Client: The target is a DUF4198 domain-containing protein from Pseudoalteromonas: MFNWSDTKQAIYLHGTYLLTHPETGERWESKQQAQLWYMEYQAQEQAREEELEQRTTPELKAVTLQAIDGALKVPSNFESLDAIKVTVAEGQNVTLTGLLDIADESFLVPVLRDDGRRVYFPIEVQNGQFSATFNFPTSGRFEVSQALLNEEFAQPRFRATSITFYVIRQAQTAA

The starting minibinder is: SEDDFSPEERELYEERLFLFRRLQRAYRIYREQGGDEFPDFYRRLFQQLYREIVRVNFLLFLAFLRRYLAQ

The predicted pose of the binder on its target:
């Protein structure tokens, strides 16, 4: 998008003001001259990005959930679901394990709360297998999605089924 | 100046900023969310992020040096 400042007589580009024409080194002669340059620049940048993507676009790695331990309720046959709904107890560990064919790595999993805030939990990948443990101190609805999981990386890395955690309060400890 | 970055320099600069923000967020989460319950995880995470920041910073330095020597 062409973003021009009349006050500065400059293009706003990449978080700064471009006061001069890159090829001449001189101040812009007019907004129209700047806009023509920007249109050509934008076309060149699109072509470069498309060429780079053709050579370097990685395939998304599948996160394949195999087990959910410690939940109060887990849907049967969750491997075939478009979205997985899990009921968990407030303050109880729930461990998710499965396959993720990447090199060994530790990273944080963002989970979205009802109020729009993010809560983070550790995940570890070893020998193509992941393990993530969740513990929710408050009741409510928490969600992790493919888009949310990929926010932790500069480029999308993973394909994953969305998981919703319904966290309920258990009033009494079994004795 | 950032305005004069080559495409390579710009990519490395942006990657360094992103990694630094990941590190800062990870440290904040460590402090705020009981990270001392997961000491080995956070040690590995911080070591991982630190190594990547050092690598990217060195590559950025080399890119600057190449441009300087070409002038």
């Amino acid at each position: 998008m062409f973003n021009w400042s009349d006050t500065k007589q400059a293009i706003y580009l990449h978080g700064t003001y471009l006061l001069t024409h890159p090829e001449t080194g001189e101040r812009w002669e007019s907004k129209q001259q700047a806009q023509l340059w920007y249109m050509e620049y934008q076309a060149q940048e699109q072509a470069r990005e498309e060429e780079l993507e053709q050579r370097t676009t990685p395939e998304l790695k599948a996160v394949t959930l195999q087990a959910i331990d410690g939940a109060l309720k887990v849907p049967s046959n969750f491997e075939s679901l478009d979205a997985i709904k899990v009921t968990v107890a407030e303050g109880q560990n729930v461990t998710l394990t499965g396959l993720l064919d990447i090199a060994d790595e530790s990273f944080l999993v963002p989970v979205l709360r009802d109020d729009g805030r993010r809560v983070y939990f550790p995940i570890e990948v070893q020998n193509g297998q992941f393990s993530a443990t969740f513990n929710f101190p408050t009741s409510g609805r928490f969600e992790v999605s493919q888009a949310l999981l990929n926010e932790e990386f500069a480029q999308p890395r993973f394909r994953a089924t969305s998981i919703t955690f319904y966290v309920i309060r258990q009033a009494q400890t079994a004795a | 100046s950032e305005d004069d970055f080559s495409p390579e320099e710009r990519e490395l600069y942006e990657e360094r900023l992103f990694l630094f923000r990941r590190l800062q967020r990870a440290y904040r989460i460590y402090r705020e969310q009981g990270g001392d319950e997961f000491p080995d995880f956070y040690r590995r995470l911080f070591q991982q992020l630190y190594r990547e920041i050092v690598r990217v910073n060195f590559l950025l330095f080399l890119a600057f040096l190449r441009r300087y020597l070409a002038q």

Consultant: Every structure and binding effect discussed here is predicted, not measured.

Client: Tell me whether the binder replacement L45A affects binding.

Consultant: It seems to: predicted binding improves. On helix 2, leucine rests against target L108, while alanine meets target S106. Binder R22 gains a salt bridge to target E105, although binder Q33 and F38 lose contacts. The smaller side chain may let the helices settle differently. This design becomes the reference, the basis for further replacements.

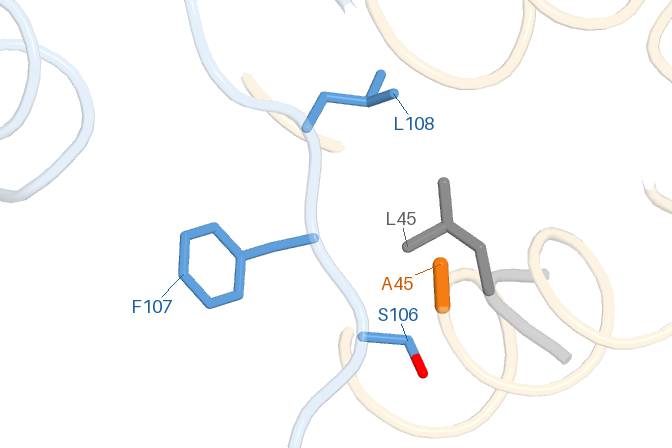
L45A beside target S106, F107 and L108, with the old side chain gray, the new orange and target residues blue. These views use one predicted model apiece and draw its polar contacts as dashes; the description keeps to bonds found in a majority of the models.

Client: Can I order R22K, I29F and F41H without worrying about losing binding?

Consultant: No, predicted binding drops sharply, and no reliable bound arrangement emerges. In the reference, binder R22 reaches target E105, E152 and F153, I29 touches target L108 and Y120, and F41 covers the target's strands. Any of the three could be responsible.

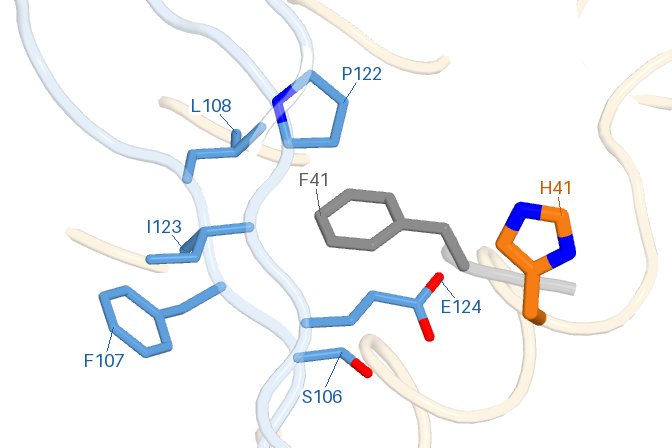
F41H, overlaid on the reference pose, near target F107, L108 and P122.

Client: Should the design with E8D, R44I and R55I be considered a downgrade?

Consultant: Yes, a large predicted downgrade, with no dependable placement. Binder E8 and R55 have no lasting contacts in the reference, so suspicion falls on R44: isoleucine cannot supply its hydrogen bond to target S106 or salt bridge to target E124.

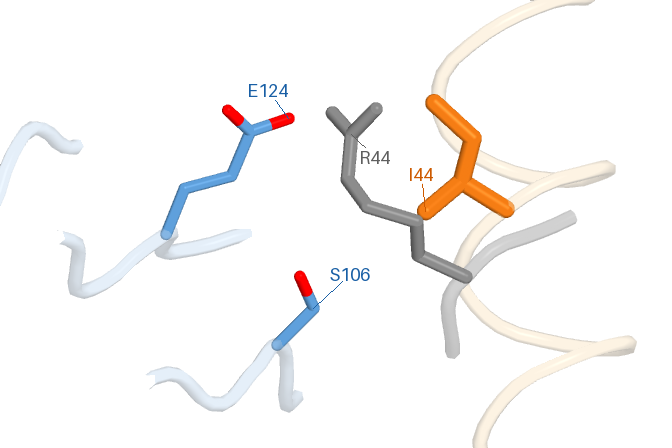
R44I beside target S106 and E124.

Client: Tighter or looser binding after R22N alone?

Consultant: Much looser, by prediction, with no convincing complex. Short, neutral asparagine probably cannot reach from helix 1 to target E152 and F153, and it gives up the charge that pairs with target E105.

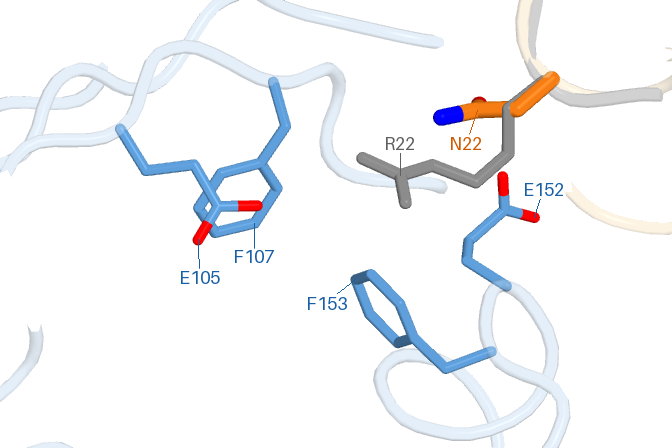
R22N, overlaid on the reference pose, near target E105, E152 and F153.

Client: How would you characterise the impact of E11V, F18A and F58Q on the bound state?

Consultant: The modelled bound state is stabilised. On helix 1, position 11 trades a salt bridge with target R55 for packing against target T56. Position 18 keeps target A154 but releases E152 and F153, while 58 stays off the interface. Binder E8, R25 and F38 gain packing, perhaps because less bulk allows a closer fit. No replacement can be credited alone, and all three enter the reference.

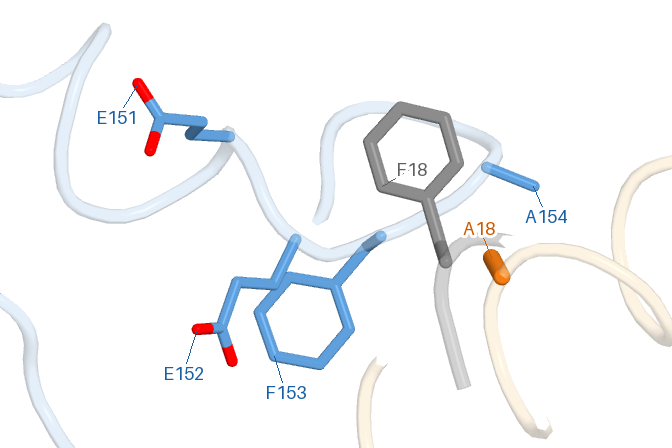
F18A beside target E152, F153 and A154.

Client: Rate F41V as positive, negative, or null for affinity.

Consultant: Strongly negative, the prediction says. From helix 2, phenylalanine spans target S106, F107, L108, P122 and E124. Valine retains only the last two, and the binder's R22 loses its salt bridge. The broad ring seems necessary to cover both strands.

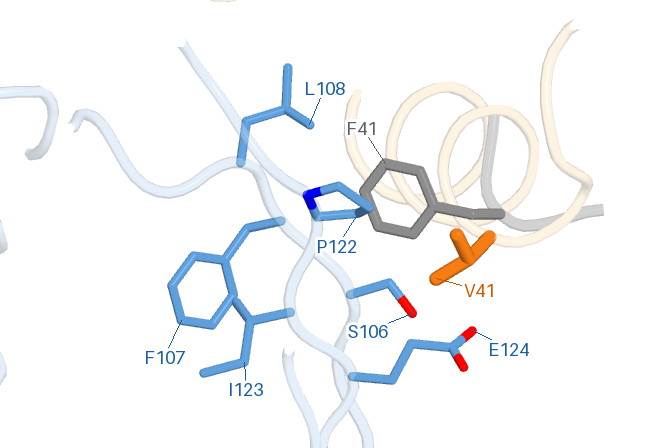
F41V facing target S106, F107, L108, P122 and E124.

Client: Tell me whether L12M, V56E and R66Y together affect binding.

Consultant: They seem to: predicted binding weakens greatly, leaving the binder's placement uncertain. In the reference, L12 touches target L52, V56 grazes target R55, and R66 sits near the similarly charged target R48. These modest contacts don't explain so large a loss.

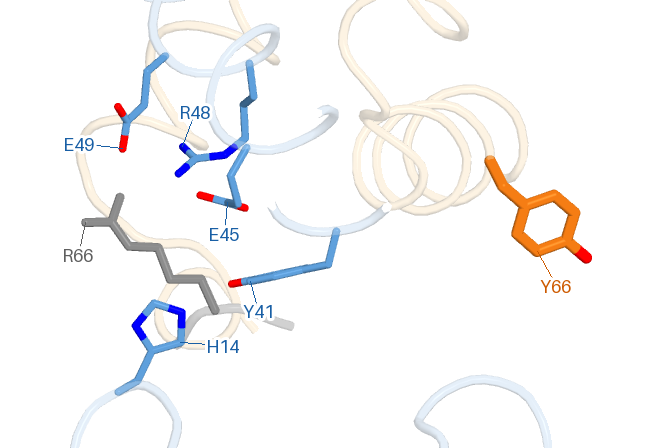
R66Y, overlaid on the reference pose, near target Y41, E45 and R48.

Client: Can I order E2W without risking binding?

Consultant: Yes, binding is expected to hold steady. Neither side chain at this loop position makes a lasting target contact, so the added ring apparently has nothing to grip. The reference keeps E2.

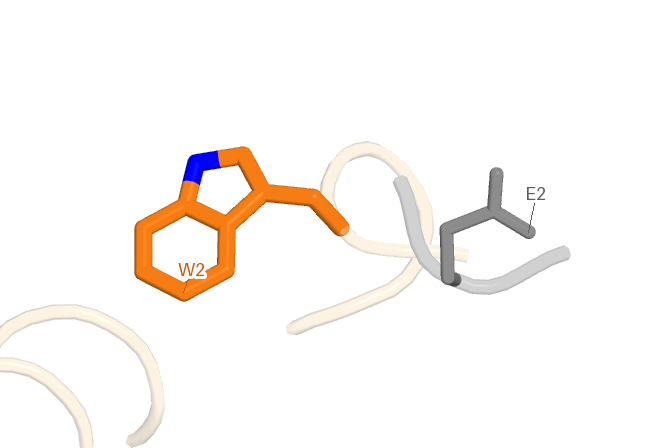
E2W, with no target residue close enough to draw.

Client: Is the design with A18G, F41I and L62P a downgrade?

Consultant: Yes, a steep predicted one. Isoleucine, like valine, loses target S106, F107 and L108. G18 lets go of target A154, and position 62 exchanges target Q44 for Y41. Glycine and proline also tend to destabilise helices, so the missing ring may be only part of the cause.

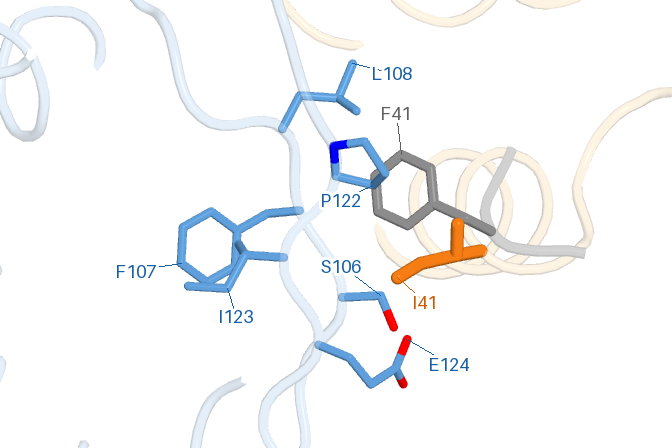
F41I facing target S106, F107, L108, P122 and E124.

Client: Tighter or looser after R22M, L69W and A70Q?

Consultant: Looser, as computed. Methionine still lies against target E152 and F153 but cannot form the salt bridge to E105. W69 keeps target H14 and loses L18, while position 70 remains unengaged. A long side chain may preserve part of arginine's role, though this design doesn't isolate it.

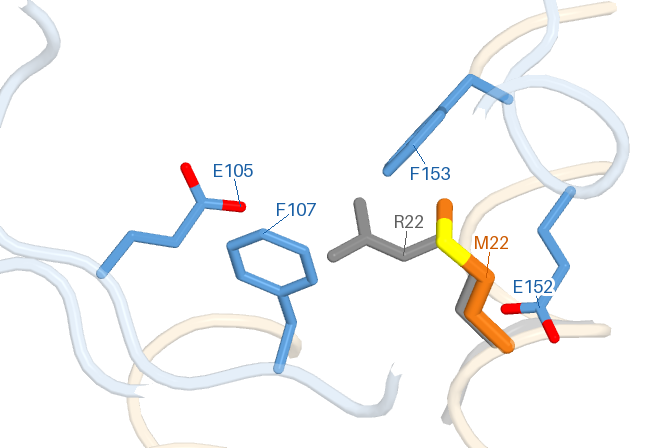
R22M near target E105, E152 and F153.

Client: What does E15K do to the bound state?

Consultant: It is predicted to be destabilised. On helix 1, glutamate pairs with target R55. Lysine finds target E51 instead but puts a positive charge beside that arginine, which also loses its salt bridge to binder E52. The new pairing apparently fails to compensate.

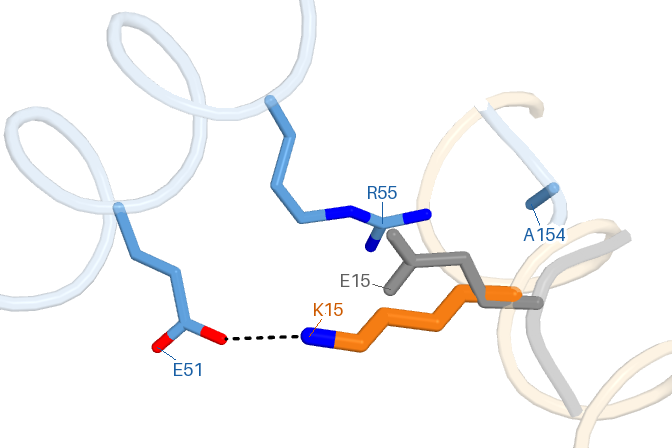
E15K near target E51 and R55.

Client: Rate E8Q, E15Q and R55L together for affinity.

Consultant: Null, going by the prediction. The three give up salt bridges to target R48, R55 and E51, respectively. In return, Q8 touches target T56, Q15 hydrogen-bonds to the backbone of target R55, and L55 lies against target E51 and R55. These exchanges may cancel out. The reference stays.

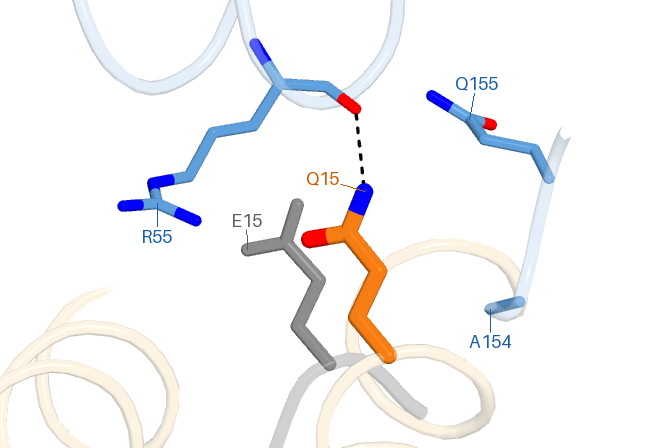
E15Q near target R55, A154 and Q155.

Client: Tell me whether R22E, R25K and F41E affect binding.

Consultant: They seem to: predicted binding weakens severely, with no trustworthy complex. The new glutamates would face acidic target residues, E105 and E152 at position 22 and E124 at 41, probably causing repulsion. Lysine may also fail to reproduce R25's bonds to target Y120 and E152.

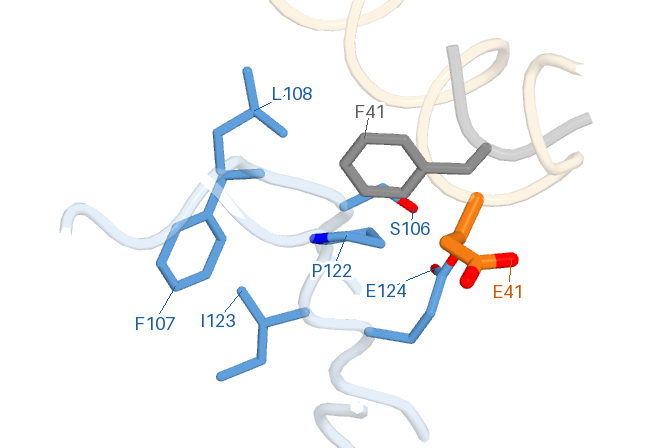
F41E, overlaid on the reference pose, near target L108, P122 and E124.

Client: Can I order L12G, A26Y and L62S without losing binding?

Consultant: Yes, binding is expected to improve. On helix 1, A26 only brushes target L108, whereas tyrosine lies against F107 and L108 and hydrogen-bonds to the latter's backbone. G12 gives up target L52, S62 releases target Q44 and R48, and binder R22 loses its bridge to target E105. Tyrosine plausibly outweighs those losses, though its effect isn't isolated. All three join the reference.

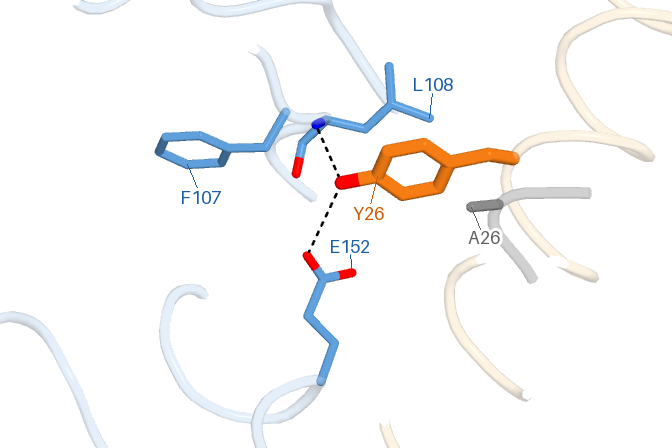
A26Y beside target F107, L108 and E152.

Client: Should Y26Q with R44Y and L59E count as a downgrade?

Consultant: Yes, a major predicted downgrade, without a credible bound structure. Glutamine lacks the ring that covers target F107 and L108, and Y44 cannot form a salt bridge with target E124. L59 only skims target R55, making the other two likelier causes.

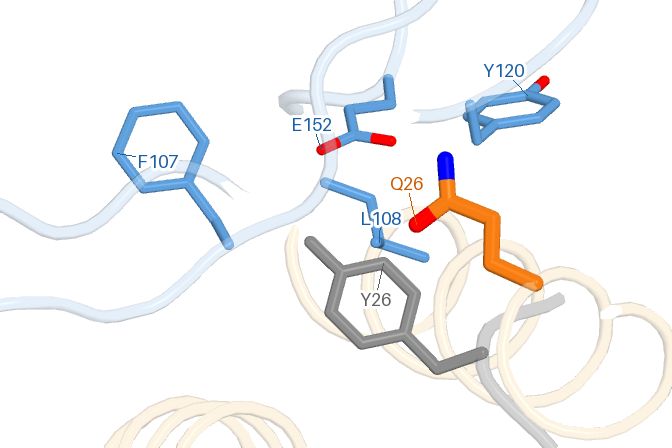
Y26Q, overlaid on the reference pose, near target F107, L108 and Y120.

Client: Tighter or looser after E8N, R22H and Y26F?

Consultant: Far looser in the prediction, with no settled placement. The replacements would likely remove E8's salt bridge to target R48, R22's to target E152, and Y26's hydrogen bond to target L108. The value of tyrosine's hydroxyl cannot be separated from the rest.

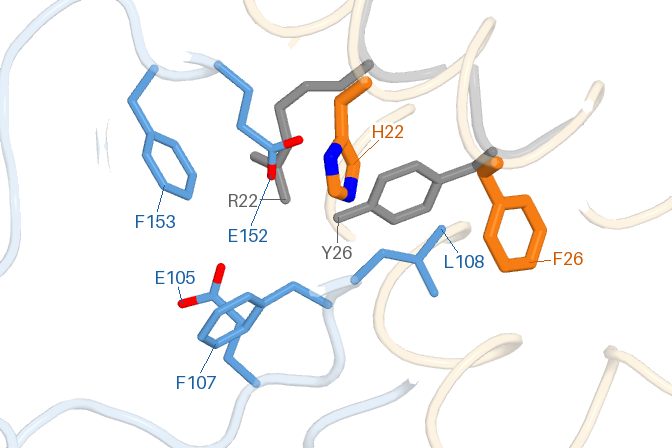
R22H and Y26F, overlaid on the reference pose, near target F107, L108, E152 and F153.

Client: Which design comes out best overall?

Consultant: The one carrying E11V, L12G, F18A, A26Y, L45A, F58Q and L62S. It has a confidently modelled interface and is predicted to bind far better than the start: SEDDFSPEERVGYEERLALFRRLQRYYRIYREQGGDEFPDFYRRAFQQLYREIVRVNQLLFSAFLRRYLAQ

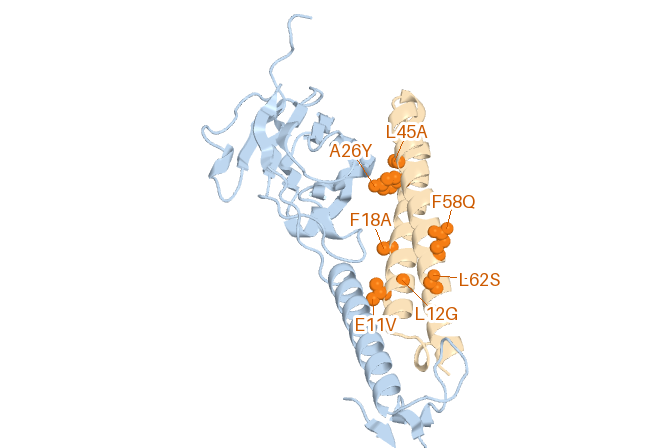
The final complex, with the target pale blue, the binder pale orange and side chains that differ from the start as orange spheres.

Client: What does this target want from a binder?

Consultant: The predictions favor aromatic coverage of the target's strands around F107, L108 and P122. Binder F41 has the most direct support, while Y26 appears to add packing and a backbone hydrogen bond, with I29 and Y42 also touching that surface. Around this patch, they favor arginines facing acids: binder R22 and R25 at target E152, and binder R44 at target E124. Of these arginines, only R22 is examined alone.

Alanine is favored over leucine at binder position 45, and also suits position 18 in combination. Against the target's helix, the predictions favor binder V11, again in combination, and glutamate or possibly glutamine at 15. They argue against shrinking F41, shortening R22, bringing acids up to the target's glutamates, or placing a positive charge at 15 beside target R55.